# Mutational analysis of a minibinder against a Parascaris helicase C-terminal domain-containing protein

The target was a helicase C-terminal domain-containing protein from Parascaris.

Target sequence: MVLVSSREISAVTIEEWKYNYIERALNKVVQICGVMLNKWLSGESEAVGHILVFLKSPSDTRLAEKRLLEMLEAVDHRAHIEILSLHGRMTRDEQRDIFEPCHPQCLHKVIFATNVAETLLTIPGVRCVVHCGLANVKKYDAKRQISVLKRCAVSKSETKQRAGRAGRVQQGVCYRLYSKEVYVEMGDVAQ

Starting binder sequence: MRKWTKEVEVNGVTVEVHFESESDPDDPSANWDIWVIAPDDDLALNVNVVADIDADGRAEVEVLD

Structure prediction before any mutation:
Amino acid sequence: MVLVSSREISAVTIEEWKYNYIERALNKVVQICGVMLNKWLSGESEAVGHILVFLKSPSDTRLAEKRLLEMLEAVDHRAHIEILSLHGRMTRDEQRDIFEPCHPQCLHKVIFATNVAETLLTIPGVRCVVHCGLANVKKYDAKRQISVLKRCAVSKSETKQRAGRAGRVQQGVCYRLYSKEVYVEMGDVAQ
Amino acid sequence: MRKWTKEVEVNGVTVEVHFESESDPDDPSANWDIWVIAPDDDLALNVNVVADIDADGRAEVEVLD
Repeated sequence: MVLVSSREISAVTIEEWKYNYIERALNKVVQICGVMLNKWLSGESEAVGHILVFLKSPSDTRLAEKRLLEMLEAVDHRAHIEILSLHGRMTRDEQRDIFEPCHPQCLHKVIFATNVAETLLTIPGVRCVVHCGLANVKKYDAKRQISVLKRCAVSKSETKQRAGRAGRVQQGVCYRLYSKEVYVEMGDVAQ
Repeated sequence: MRKWTKEVEVNGVTVEVHFESESDPDDPSANWDIWVIAPDDDLALNVNVVADIDADGRAEVEVLD
């Protein structure tokens, strides 16, 4: 039996949602896409907006693509969604679809990205950002004299960069899939 | 700082959706942060709500079943 104070509960919660973070992000994406499609079908507004989802690694982006495709097979949404990845190991040709307009029936691109998207050129049409406050960060291990990738909470500065990908030319939203308590504990700047 | 708070009921539990923006009120391209507050953090992170800001800059929340 693990005894947990209120502060220890927050720490345990932080560790627990780190392990489930892909599913939390995907559930939110499906919910957003469903609402946007319903609004478009009812004639309320133009469908606006690509969804940029930050994940910690290229392997997570591939897993998320596969999982989202599986989740969308059960609904009529699939024909209106382009699912794309963006990470640092991609060639220029592989990145082309990120920046090109959707075909006419596409209401959304869902773009799964690593933190390399924080500093890339503006992706046209991104209105919504979803992230869980995680990244893999290259850190020098002085003991072994090598660089290794470590899973880290992002800094507050990095969260602002992620959020800012949505609000460039129109009003945008950023879903922060972590509590304000987790945000308060983040460092102010990247290491 | 601009803020909205919308209360919604999800499965008998009151959930607060907080919208926060540091953008200048005169800036039409505001960037809004969405936070969900519930009695339990796991509920807050998994609740079926969609939050958005409409073209007039007003907060919207839709509860999904």

All structures and binding outcomes described here were predicted by computation, and none was measured in an assay.

## 1. P28L/N48Y

Two binder loop residues were mutated: Pro28, which grazed target Gln170 and Gln171, and Asn48, which hydrogen-bonded to target Gln31. With these mutations, engagement was predicted to be impaired, and the starting design remained the reference. The variant could not be placed reliably. Tyrosine may have been too bulky to preserve the Gln31 bond, or losing proline may have loosened its loop.

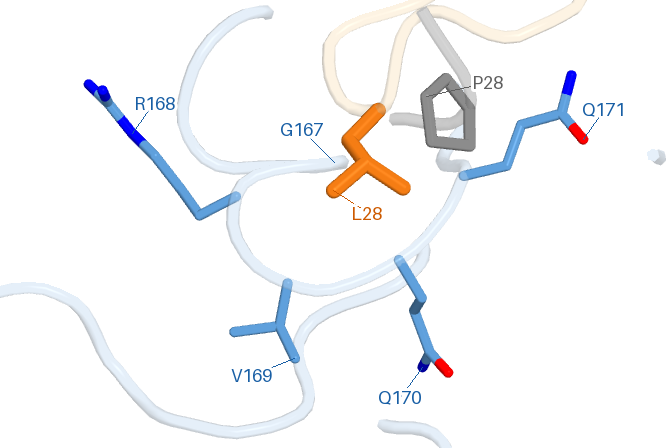
P28L beside target residues Gly167 to Gln171, with the old side chain gray, the new one orange and the target residues blue. Dashes in these pictures mark polar contacts in a single prediction; some don't hold up in repeat predictions, and the text doesn't count them.

## 2. S29N/V47A

In the binder's loops, Ser29 lay loosely along target Gly167 to Gln171, and the Val47 backbone hydrogen-bonded to target Lys28. Predicted binding improved, and the variant became the reference. Asn29 hydrogen-bonded to the backbones of target Arg168 and Gln170 and rested against Val169 and Gln170, while Ala47 kept the Lys28 bond. The longer reach of asparagine was a plausible cause, although the mutations were not tested separately.

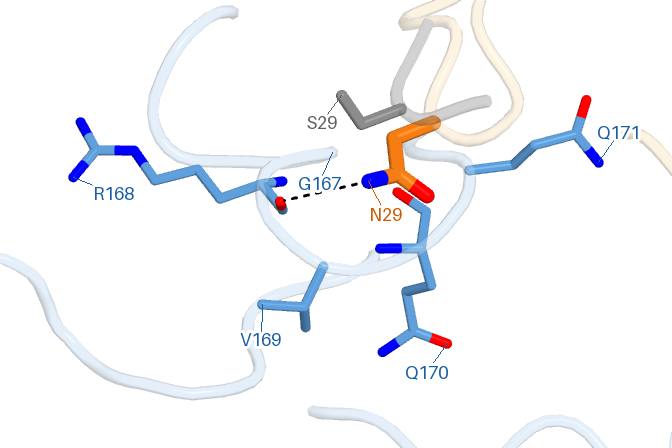
S29N beside target residues Gly167 to Gln171.

## 3. I53A/G57M

Ile53, in the binder's fourth strand, packed against target Val173 and made a backbone hydrogen bond to Arg127. Gly57, in the fifth, only brushed target Gln171. In silico, affinity declined sharply, and the variant was discarded. No dependable binding mode emerged. Alanine may have removed useful hydrophobic packing, or methionine may have strained a site suited to glycine.

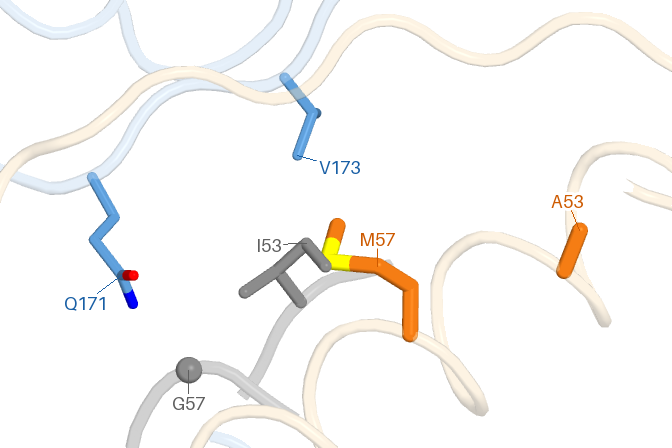
I53A/G57M laid onto the reference pose, with target Gln171 and Val173.

## 4. I37E/N46D

Neither Ile37, in the binder's third strand, nor Asn46, in its helix, touched the target consistently. Judged against the reference, the variant's modelled hold was firmer, and both mutations were carried forward. Glu37 formed a salt bridge with target Arg7, and Asp46 with target Arg24. Pairing carboxylates with nearby arginines probably helped, though each one's share was unresolved.

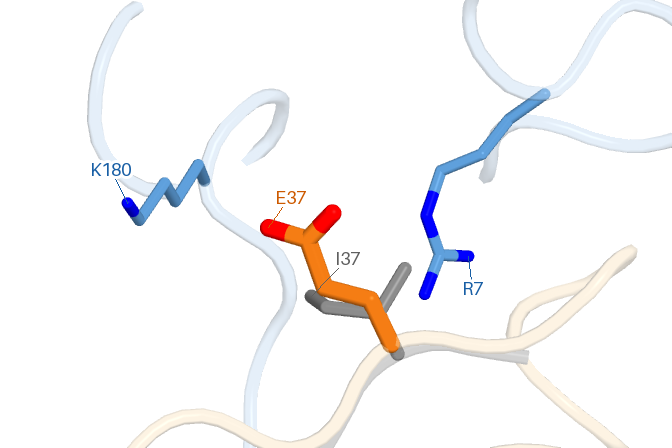
I37E with target Arg7 and Lys180.

## 5. D42P/E62L

Binder Asp42, in the helix, formed a salt bridge with target Arg24, as did fifth-strand Glu62 with target Lys39. The predicted effect of replacing both was roughly neutral, so the reference stood. Pro42 contacted target Val12, Leu62 skimmed target Val35 and Lys39, and binder Val36 and Leu43 gained packing contacts. These gains may have offset the lost salt bridges.

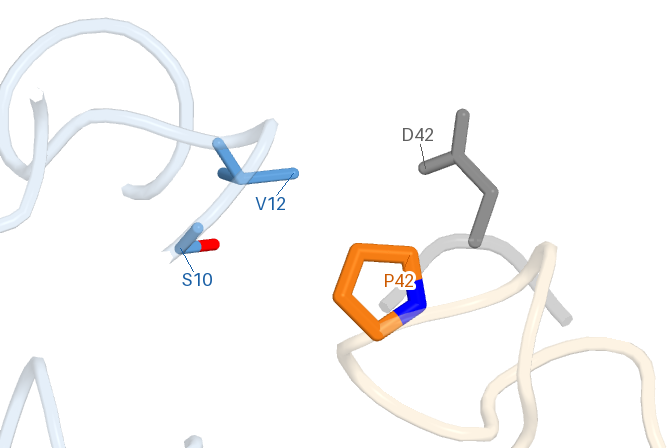
D42P with target Ser10 and Val12, the old binder laid onto the new pose.

## 6. D46Q/A51L

Binder Asp46 paired with target Arg24, and fourth-strand Ala51 hydrogen-bonded through its backbone to target Tyr175. Once the binder took on D46Q/A51L, its engagement was expected to be greatly impaired, and neither mutation was kept. The bound arrangement was uncertain. Glutamine lacked the charge for a salt bridge, and leucine may have crowded a close backbone approach.

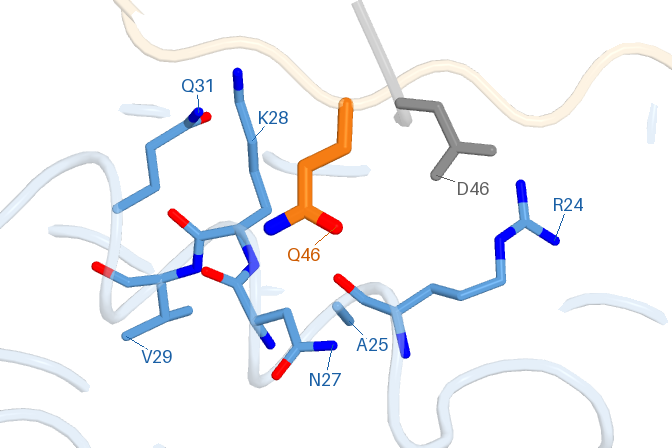
D46Q laid onto the reference pose, with target residues including Arg24, Lys28 and Gln31.

## 7. E62I

Binder Glu62, the salt-bridge partner of target Lys39, was next mutated alone. Computed affinity improved, making this variant the reference. Ile62 packed against target Val35 and Lys39, and the lysine gained a salt bridge with binder Asp52. A β-branched hydrophobic residue probably suited both the strand and the nonpolar surface opposite, which leucine had scarcely reached in variant 5.

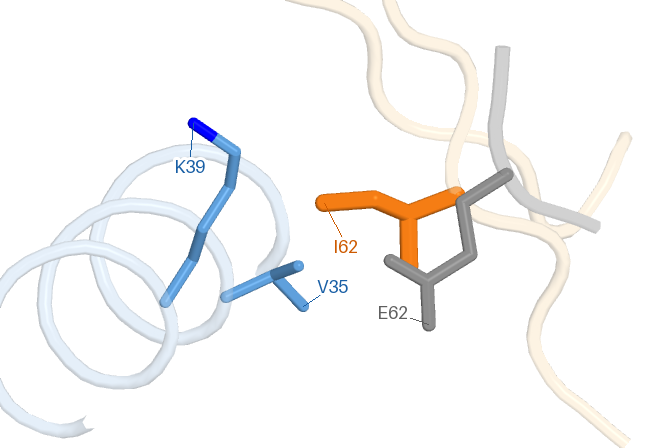
E62I with target Val35 and Lys39.

## 8. D42E/A51G

Binder Asp42 hydrogen-bonded to target Tyr21 and paired with Arg24, while the Ala51 backbone bonded to target Tyr175. The variant was predicted to hold the target more firmly than the reference, and replaced it. Glu42 lay against Tyr21 and Arg24, keeping the salt bridge, and Gly51 preserved the backbone bond. Binder Leu45 and Val50 gained contacts with target Leu177 and Tyr175, respectively. Glycine may have allowed a closer fit, but glutamate's extra length could also have contributed.

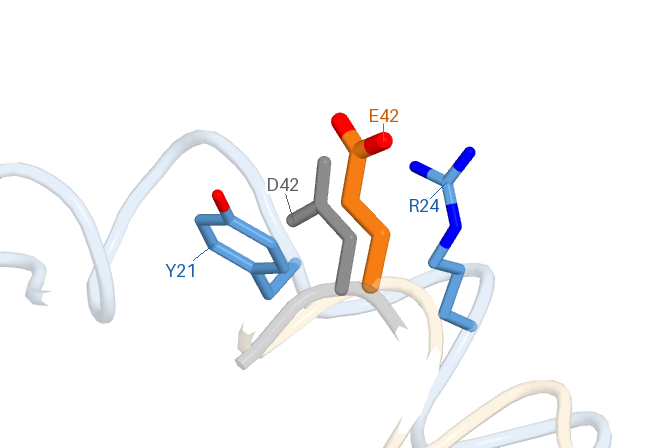
D42E with target Tyr21 and Arg24.

## 9. D40N

Asp40, in the loop before the binder's helix, had no lasting target contact. The effect of D40N on computed binding was about neutral, and it was not adopted. Asn40 only grazed target Ser10, suggesting that charge mattered little at this peripheral position.

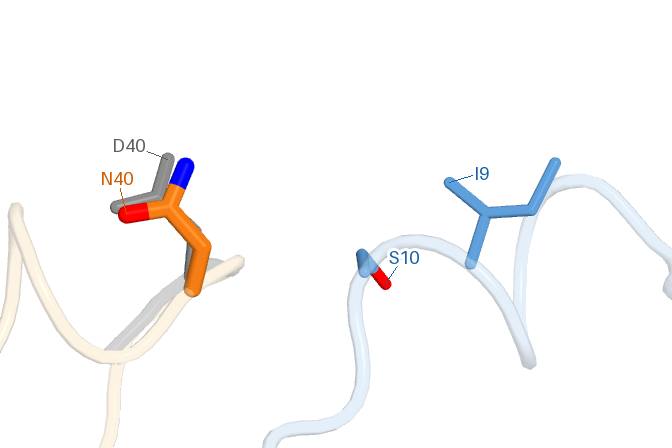
D40N with target Ile9 and Ser10.

## 10. E37R/I53D

Binder Glu37 now lay near the like-charged target Glu181, while Ile53 packed against target Gln171 and Val173 and retained its backbone bond to Arg127. With both replaced, predicted engagement was severely impaired, and the reference was retained. No reliable complex was obtained. Arginine might have been expected to relieve the repulsion, so placing a charge against Val173 seemed the likelier cause, consistent with variant 3 but unproven.

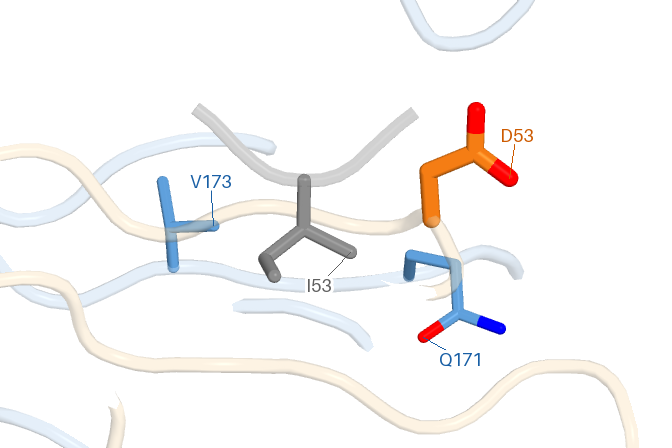
I53D laid onto the reference pose, with target Gln171 and Val173.

## 11. A30L/D40A

Binder loop residue Ala30 shared a backbone hydrogen bond with target Gly172, whereas Asp40 had no steady partner. Binding was predicted to weaken relative to the reference, and the variant was set aside. Leu30 kept the bond and touched target Gln171, and Ala40 remained unengaged. However, binder Pro28 lost a backbone bond to Gln171, Asn29 its packing against Gln170, and Glu42 its salt bridge. Leucine may have displaced the loop, though an effect of Ala40 could not be excluded.

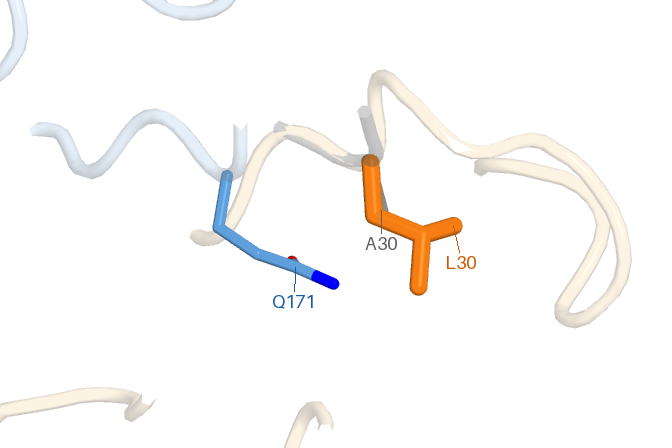
A30L with target Gln171.

## 12. G51D/I62L

Binder Gly51 bonded through its backbone to target Tyr175, and Ile62 rested on target Val35. In silico, affinity fell far below that of the reference, and both mutations were dropped. The variant's position could not be established. As with leucine in variant 6, a larger residue at position 51 may not have fitted, though I62L could also have cost packing.

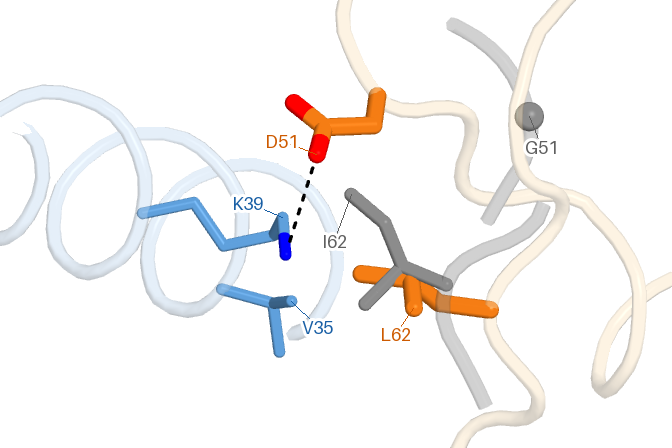
G51D/I62L with target Val35 and Lys39.

## 13. W32I/W35F

In the binder's third strand, Trp32 hydrogen-bonded to target Gln171 and paired with the backbones of Gly172 and Cys174. Trp35 covered target Arg176, Tyr178, Ser179, Lys180 and Tyr183. The predicted effect was strongly detrimental, and the tryptophans were retained. Ile32 preserved the backbone pairing but lost the Gln171 bond, Phe35 reached only Arg176 and Lys180, and the preceding binder loop lost contacts. Strand pairing apparently needed support from one or both large side chains.

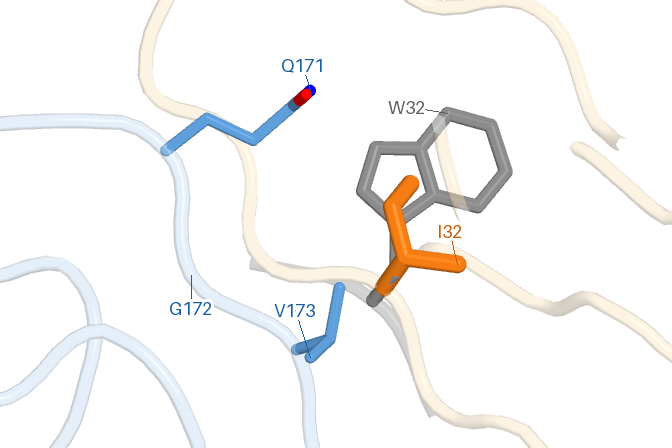
W32I with target Gln171, Gly172 and Val173.

## 14. N29T/V49E

Binder Asn29 bonded to the backbones of target Arg168 and Gln170, and the backbone of fourth-strand Val49 to target Lys28. The variant's modelled hold was much looser, leaving the reference unchanged. Thr29 still touched Val169 and Gln170 but made neither hydrogen bond, while Glu49 kept its backbone bond. Binder Pro28 and Trp32 also lost their bonds to target Gln171. Threonine was perhaps too short, although glutamate may also have destabilized the strand.

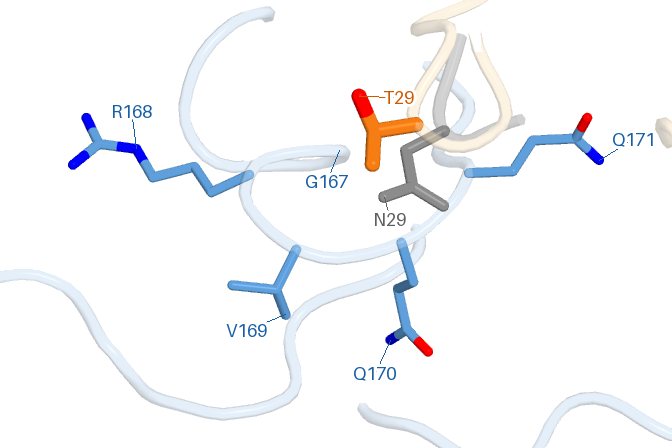
N29T beside target residues Gly167 to Gln171.

## 15. N29Q/D46Y

Binder Asn29, bonded to the same target loop, was mutated together with Asp46, which paired with target Arg24. Engagement was predicted to be greatly impaired, and the variant was rejected. Gln29 bonded instead to the backbone of target Val169, and binder Pro28 and Trp32 again lost their Gln171 bonds. Tyr46 hydrogen-bonded to Arg24 without a salt bridge. A shifted loop, the missing charge or both could have been responsible.

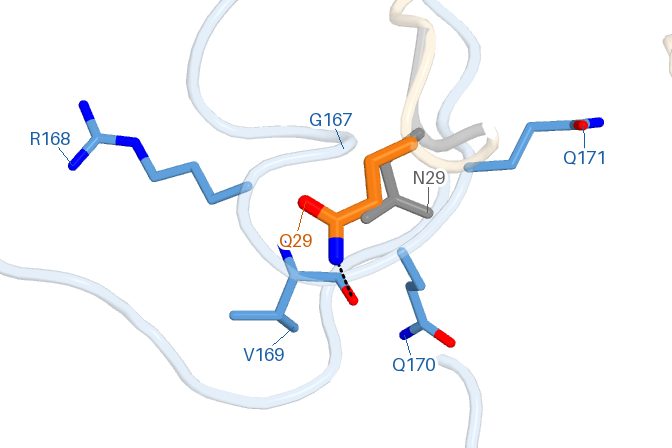
N29Q beside target residues Gly167 to Gln171.

## The resulting design and the target's preferences

The best design was variant 8, which carried S29N/I37E/D42E/N46D/V47A/A51G/E62I and was predicted to bind far better than the start, with a confidently modelled interface.

Final binder sequence: MRKWTKEVEVNGVTVEVHFESESDPDDPNANWDIWVEAPDDELALDANVVGDIDADGRAEVIVLD

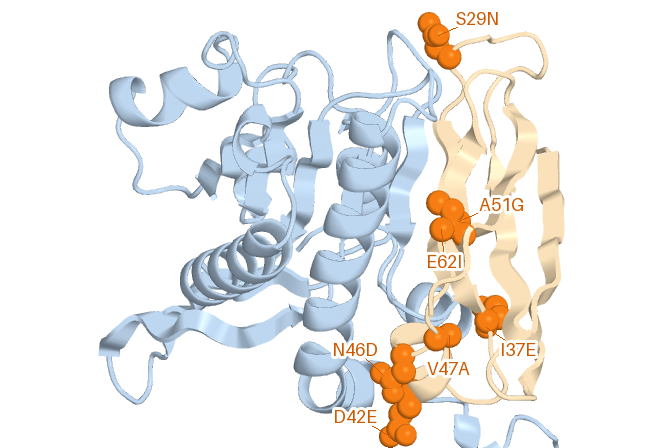
The final complex, with the target pale blue, the binder pale orange and side chains differing from the start as orange spheres.

The predictions favored a binder whose third strand paired with the target backbone from Gly172 to Arg176, with tryptophans at positions 32 and 35. In the preceding loop they favored asparagine at 29, to bond with the target backbone, flanked by proline and alanine. Acidic residues at binder positions 42 and 46 complemented target Arg24, glycine at 51 suited the approach to target Tyr175, and isoleucines at 53 and 62 covered target Val173 and Val35.

Disfavored variants carried threonine or glutamine at 29, bulk at 30 or 48, smaller replacements for the tryptophans, an uncharged residue at 46, leucine or aspartate at 51, or a small or charged residue at 53. Because most mutations were made in pairs, these individual preferences remained inferences, and only isoleucine at 62 showed a predicted benefit in isolation.